# Shaping a minibinder for a Pseudomonas DUF2591 protein

The target, a DUF2591 domain-containing protein from Pseudomonas (possibly one domain of it): MNTTPSPRKKGATVLVAVNSLTTIQIDWLIAQQEGVAVIFDGAYVRYALADENALGAVYSPSTDPALGHPLLEREKIQLRHIDSEGHSLNGLWLAQDCRFRSTGSSVQWSEYGRSYADLDFGYLSGPTMLIAGLRFIIAKTLVGKTENPKIEVPQALSKAKAA

The starting design, a 91-residue minibinder: MATKEEIQEKVKEVLKLIKELSDDAKFLFAQLVHKIEDILHFKMSRERKIYLADKLSEVIEALIKSPKFTEEEKEILRKILELAKLVRAAR

The two are predicted to dock like this:
């Protein structure tokens, strides 16, 4: 089989902190998690079409509520805005699991590594509800798999503005 | 008894120390401090403030006992624990 590019041979990636993911990086990662076939055209993440010369619609759950809001609802994301002068997160949205207050057992803390406790009771932040919520959904996929809340993304998505 | 402003200044000092840590510890420790800021800034009853500060202190004390953290990281966790005690006692 040699008709399409193999996922085994991929371009360079960079490791990005989940709480620093850009909208384009979020869109790409969410597409992978949702099983949506996409391409990056240098500016946008787009649906991949059978005709490689045709340009698919933009896939942008991070900025399009019609795409992103159902994901936040499905994942039962708790959202709040910090509107408190002096608070270091003032002006940001925070996303949490709705189970944030379900446990407080000190025994479980010794089992968490340096990164897992944040995701079981903590939050991710962002300038919008969609960004914060989708960062949290991405971070949930790392629980139990890594001690560092960072994820590999194609390097091309980090250099999209370099034209 | 420390004021809200005095406690927030100590928060800023601890956040600066946290920025010097490895990325792994940086994320976790910052979240603990931000929970302290929630208690400091969010309007709530004194009873609720004490409850939340005590729960957070329990978590921090467990982390201090964990063998997964270095002594440098544990020293910073002790500073975060002191912040939790300050917000507990505030107003």
């Amino acid at each position: 089989m040699n008709t399409t590019p193999s996922p085994r041979k991929k371009g360079a990636t960079v490791l990005v902190a989940v709480n620093s993911l850009t909208t384009i990086q979020i869109d790409w990662l969410i597409a992978q998690q949702e099983g949506v076939a996409v391409i990056f055209d240098g500016a946008y993440v787009r649906y991949a079409l059978a005709d490689e010369n045709a340009l698919g619609a933009v896939y942008s759950p991070s900025t399009d509520p019609a795409l992103g809001h159902p994901l936040l609802e499905r994942e039962k994301i708790q959202l709040r805005h910090i509107d408190s002068e002096g608070h270091s997160l003032n002006g940001l949205w925070l996303a949490q699991d709705c189970r944030f207050r379900s446990t407080g057992s000190s025994v479980q803390w010794s089992e968490y590594g340096r990164s897992y406790a944040d995701l079981d009771f903590g939050y991710l932040s962002g300038p919008t509800m969609l960004i914060a919520g989708l960062r949290f959904i991405i971070a949930k996929t790392l629980v139990g798999k890594t001690e560092n809340p960072k994820i590999e993304v194609p390097q091309a998505l980090s250099k999209a503005k370099a034209a | 008894m420390a004021t809200k402003e005095e406690i927030q200044e100590k928060v800023k000092e601890v956040l600066k120390l946290i920025k010097e840590l490895s990325d792994d510890a940086k994320f976790l420790f910052a979240q603990l401090v931000h929970k302290i800021e929630d208690i400091l800034h969010f309007k709530m009853s004194r009873e609720r403030k004490i409850y939340l500060a005590d729960k957070l202190s329990e978590v921090i004390e467990a982390l201090i006992k964990s063998p997964k953290f270095t002594e440098e990281e544990k020293e910073i966790l002790r500073k975060i624990l002191e912040l939790a005690k300050l917000v507990r006692a505030a107003r």

The target's site consists largely of loops. The binder's second helix meets Gly86 to Leu89, Phe121 and Tyr123, while the binder's Asp23 reaches the target's Lys150. Throughout, residues numbered below 70 are the binder's, and those from 80 upward are the target's.

All structures and binding changes here are computer predictions, not laboratory observations. Each variant is made from, and compared with, the running best, initially the starting design.

## Helix 3 and its neighbors

Q: What do D23E, V59M and F69Y do together?

A: Computed binding goes up, and this becomes the running best. The binder shifts, and on helix 3 Met59 lies against the target's Tyr116 and Phe121, whereas Val59 touched Trp109. A long, flexible side chain plausibly suits these rings. In the binder's loops, Glu23 trades the Lys150 salt bridge for a backbone hydrogen bond to Asn148, Asp24 takes over that bridge, and Tyr69 grazes Gln108. No substitution can be credited alone.

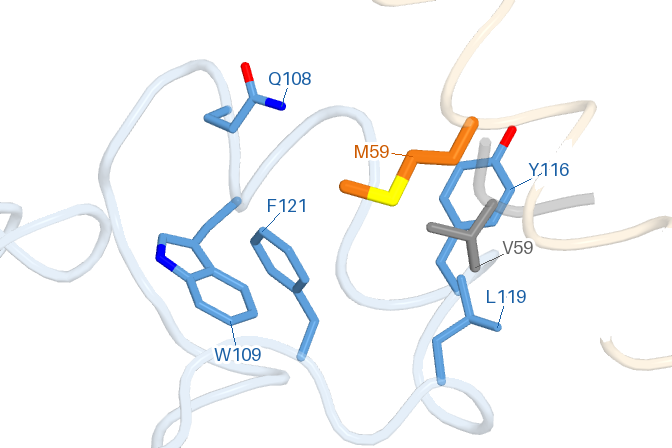
V59M near the target's Trp109, Tyr116 and Phe121, with the old side chain gray, the new one orange and target residues blue. In every panel, a dashed line is a polar contact in that particular model; the discussion ignores those that don't recur across predictions.

Q: How does the pair L32M and L63F fare?

A: It is predicted to be helpful, and both are kept. Each retains its partner: Met32 on helix 2 rests against the target's Phe121, and Phe63 on helix 3 against Tyr112. Met59 also reaches Leu119, although Lys68 loses a salt bridge to Glu147. The gain may reflect a closer hydrophobic fit.

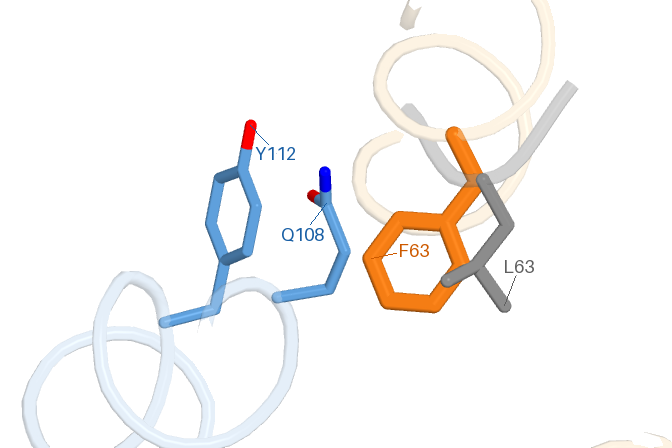
L63F beside the target's Gln108 and Tyr112.

## Helix 2 and the flanking positions

Q: What follows from M32P, H34I and K35M?

A: The variant scores far below the running best, with no reliable placement on the target. Previously, Met32 touched Phe121, His34 hydrogen-bonded to Ser88, and Lys35 bonded to the Leu119 backbone. Proline may disrupt helix 2, and the other replacements lack side-chain hydrogen-bond donors. Removing the lysine's charge near the target's Arg80 does not rescue the combination.

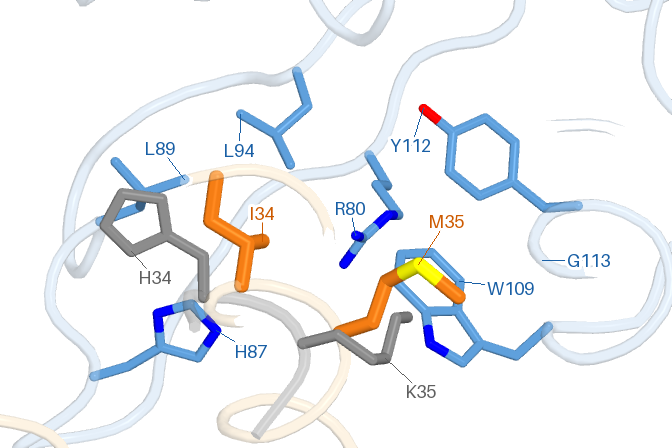
K35M and H34I with target residues including Arg80, His87 and Leu89.

Q: What about F27Q, I50D and M59V?

A: Predicted binding is weaker, so the variant is dropped. Phe27 on helix 2 lay against Leu124, Glu147 and Asn148, while Gln27 only brushes Tyr123 and Pro149. Val59 keeps Leu119 but loses Tyr116 and Phe121, probably through its shorter reach. Position 50 on helix 3 has no lasting target contact either way.

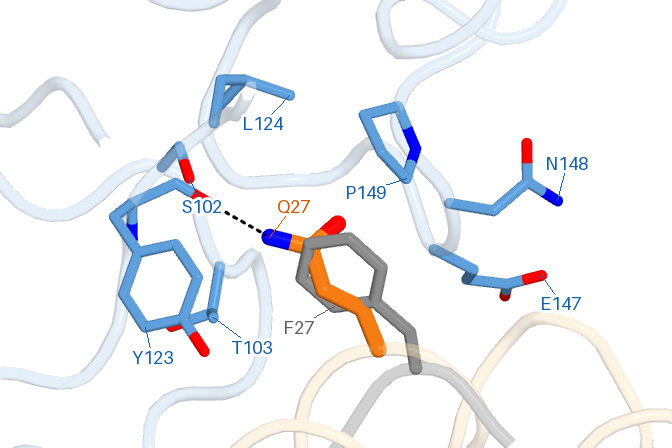
F27Q among the target's Tyr123, Leu124 and Glu147 to Pro149.

Q: How does F27Q fare with H41Y and Y69F?

A: This combination underperforms heavily in silico and cannot be placed with confidence. It alters both ends of helix 2, where Phe27 met the target's Leu124 and His41 met Gly86 and His87. It also removes the hydroxyl of Tyr69, which had no steady partner. The contacts do not identify the cause.

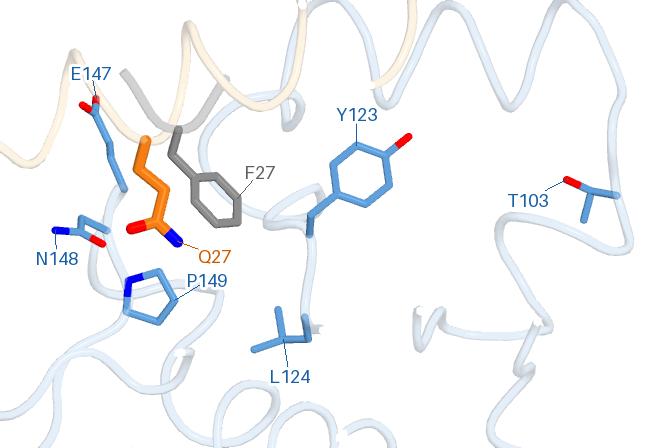
F27Q near the target's Leu124, Glu147 and Asn148.

Q: What is the effect of E23W, M59K and K68I?

A: Computed binding goes far down, and no dependable pose emerges. Bulky tryptophan replaces a loop glutamate that hydrogen-bonded to Asn148. Lysine brings charge to where Met59 nestled among Tyr116, Leu119 and Phe121. Either could be costly, while Lys68 had no steady contact to lose.

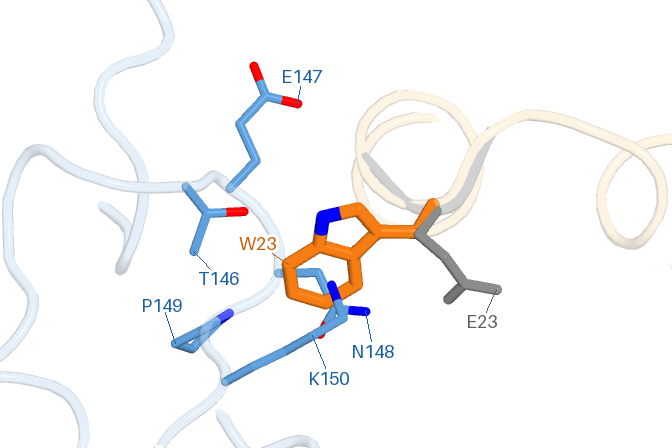
E23W near the target's Asn148 and Lys150, with the variant laid onto the earlier design's pose.

Q: What happens when L21N joins F27Q and H41Y?

A: The variant outperforms the running best in silico and replaces it. Gln27 touches Asn148, giving up the other contacts of Phe27, while Tyr41 keeps Gly86 and His87. Leu28 now meets the target's Glu147, and Tyr69 hydrogen-bonds to it. Position 21 on helix 1 stays clear of the target.

The earlier variant with F27Q and H41Y had Leu21 and Phe69. The tyrosine hydroxyl may explain the difference, but an indirect effect of Asn21 is also possible.

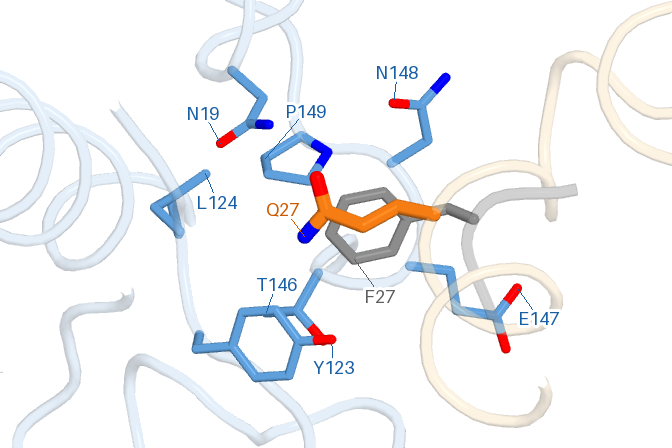
F27Q with target residues including Tyr123, Glu147 and Asn148.

Q: Where do Q27F, F63L and Y69F lead?

A: Predicted binding is much weaker, and the pose moves. Phe27 leaves Asn148 for Leu124 and Pro149. Leu63 loses Tyr112 and only skims Gly113, while Phe69, unable to hydrogen-bond to Glu147, rests against Arg114. Gln31 and Met32 also lose Phe121. Though each restores a starting residue, together they seem to unseat the current arrangement.

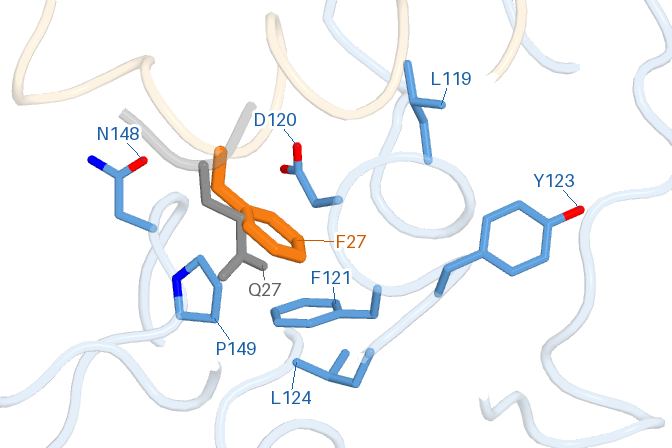
Q27F near the target's Leu124, Asn148 and Pro149.

Q: What does F29L do alone?

A: It is predicted to be helpful and is carried forward. Neither side chain at this helix 2 position steadily touches the target. Nearby, however, Glu23 gains a hydrogen bond to Asn148 and contact with Lys150, and Lys26 meets Asn148. The smaller leucine may let this end of the helix settle differently.

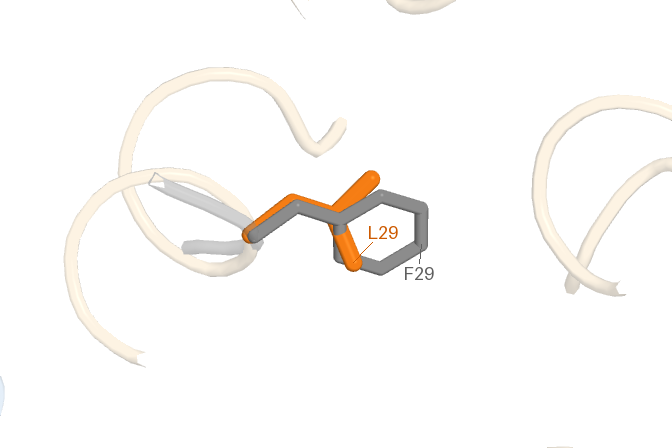
F29L, with no target residue close enough to be drawn.

Q: How do Q8A, Q27R and Y41F compare?

A: They score far below the running best. On helix 1, Ala8 cannot make the hydrogen bond from Gln8 to the Gly86 backbone. Arg27 bonds to the backbone of Gly122, Tyr123 and Glu147 but loses Pro149, and the contacts just gained by Glu23 and Lys26 vanish. Phe41 keeps the partners of Tyr41, which points suspicion toward the other substitutions.

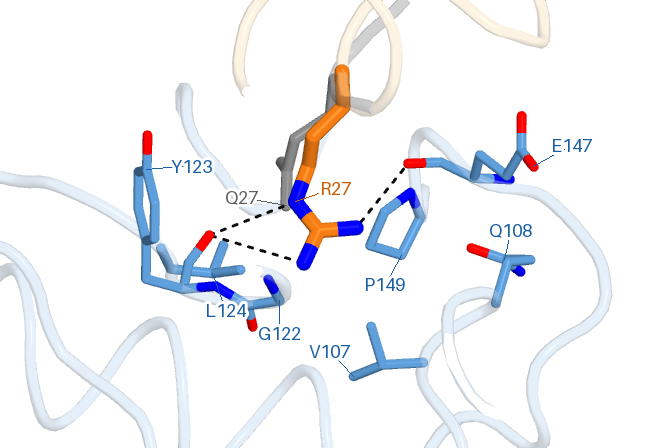
Q27R near the target's Gly122, Tyr123 and Glu147.

Q: What comes of E23D, M32R and E58K?

A: Computed binding drops steeply, leaving the binder's position uncertain. Aspartate shortens the side chain that reached Asn148 and Lys150, though the starting Asp23 did bridge to Lys150. Arginine puts charge where Met32 met Phe121, and lysine reverses the charge of Glu58, which lay against Tyr116. Their effects cannot be separated.

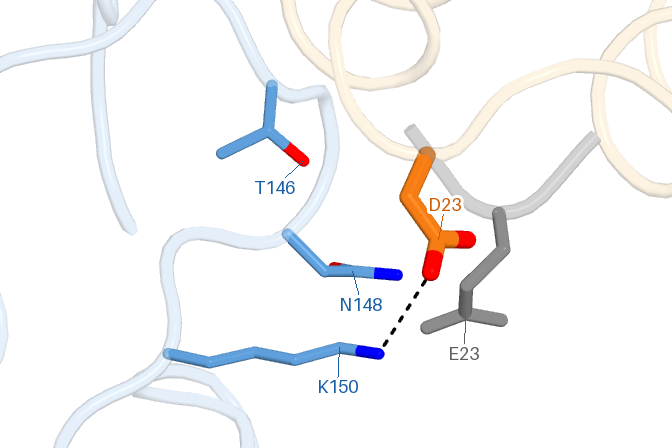
E23D beside the target's Thr146, Asn148 and Lys150.

Q: What do K26H and H34I change?

A: The pair is predicted to be very harmful. Ile34 still touches Leu89 but cannot hydrogen-bond to Ser88. His26 merely grazes Glu147, whereas Lys26 met Asn148, and Glu23 loses contacts with Asn148 and Lys150. A salt bridge gained between Asp38 and the target's Arg80 apparently cannot compensate.

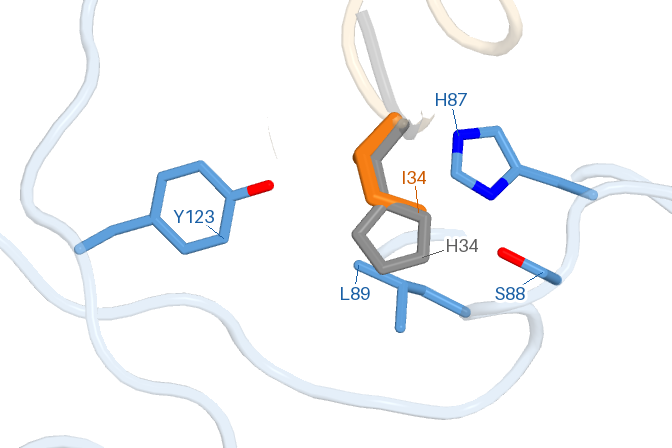
H34I near the target's Ser88 and Leu89.

## Across helices 2 and 3

Q: What does L52Q do by itself?

A: Predicted binding is far weaker. Leu52 on helix 3 only lightly touched Asp118 and Leu119, and Gln52 has no steady contact. Yet neighboring Tyr51 loses its hydrogen bond and packing with Asp118, and Leu28 loses Tyr112. The hydrophobic leucine may help position the helix.

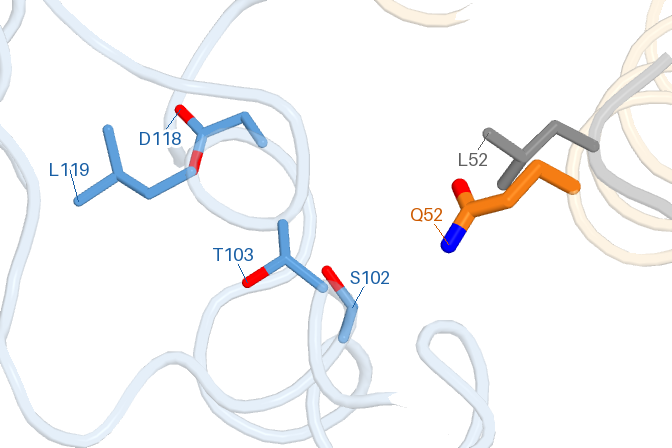
L52Q with target residues including Asp118 and Leu119.

Q: How do L28S, F42W and E58Q perform?

A: They underperform by a wide margin in silico, and the binder shifts. Ser28 hydrogen-bonds to Glu147 but gives up the leucine's packing against Tyr112 and Phe121. In the loop after helix 2, Trp42 loses the contacts Phe42 had with Ile82, Ser84 and His87, perhaps because it is too large. Gln58 loses Tyr116.

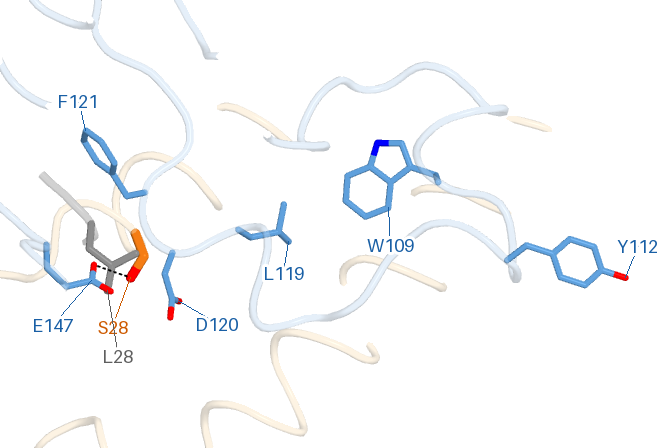
L28S near the target's Tyr112, Phe121 and Glu147.

Q: What results from Q31L, H34F and Y41Q?

A: Computed binding falls sharply, with no trustworthy pose. All three lie on helix 2. Leucine cannot reproduce the side-chain hydrogen bonds from Gln31 to the Gly122 and Tyr123 backbone, nor phenylalanine that from His34 to Ser88. Glutamine removes the ring that lay against Gly86 and His87. Any of these could contribute.

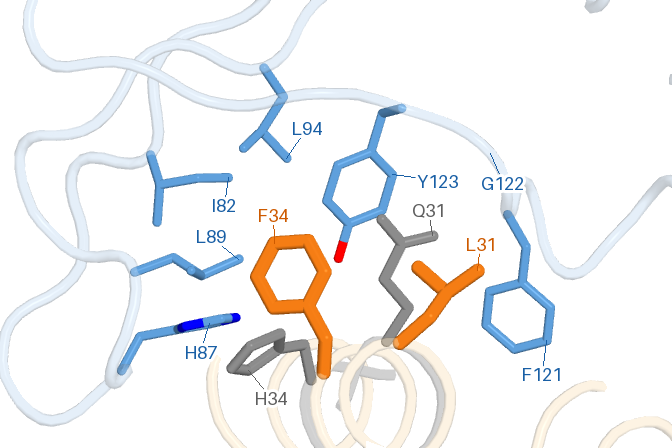
Q31L and H34F near the target's Leu89, Gly122 and Tyr123, with the variant laid onto the earlier design's pose.

Q: And A25K, H34F and E58Y?

A: The variant scores far below the running best, in a shifted pose. Phe34 touches Ser88 and Leu89 without the hydrogen bond, and Tyr58 loses Tyr116. Loop residue Lys25, like the alanine before it, only brushes Glu147. Leu28 and Met59 both lose Tyr112. The missing bond is a plausible contributor, though not isolated.

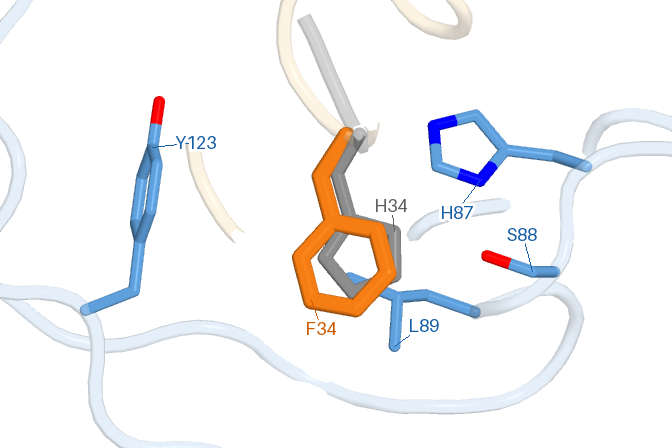
H34F beside the target's His87, Ser88 and Leu89.

## What this target wants

The best design carries L21N, D23E, F27Q, F29L, L32M, H41Y, V59M, L63F and F69Y. Its interface is confidently modelled, and its predicted binding is far stronger than the start's.

Its sequence: MATKEEIQEKVKEVLKLIKENSEDAKQLLAQMVHKIEDILYFKMSRERKIYLADKLSEMIEAFIKSPKYTEEEKEILRKILELAKLVRAAR

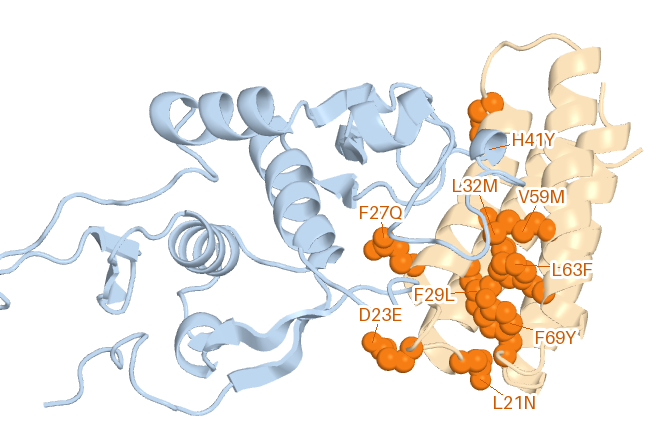
The whole final complex, with the target pale blue, the binder pale orange and side chains that differ from the start as orange spheres.

The predictions favor a hydrophobic center. The binder's Leu28, Met32, Leu56, Met59 and Phe63 cover the patch formed by the target's Tyr112, Tyr116, Leu119 and Phe121. At the Ile82 to His87 stretch, the favored design presents the rings of Tyr41 and Phe42.

Around these, the predictions favor hydrogen-bonding side chains: Gln8 for Gly86, Gln31 for the Gly122 and Tyr123 backbone, His34 and Glu37 for Ser88, Tyr51 for Asp118, and Tyr69 for Glu147. Glu23 serves both Asn148 and Lys150. Gln27 bonds to the Tyr123 backbone, but its value depends on the accompanying residues.

They disfavor charge at 32 or 59, proline in helix 2, a nonpolar replacement for His34, and replacing Glu58 beside Tyr116, although all this evidence comes from combined substitutions. The single substitutions show that positions with little direct contact matter too: the predictions favor leucine over phenylalanine at 29, and over glutamine at 52.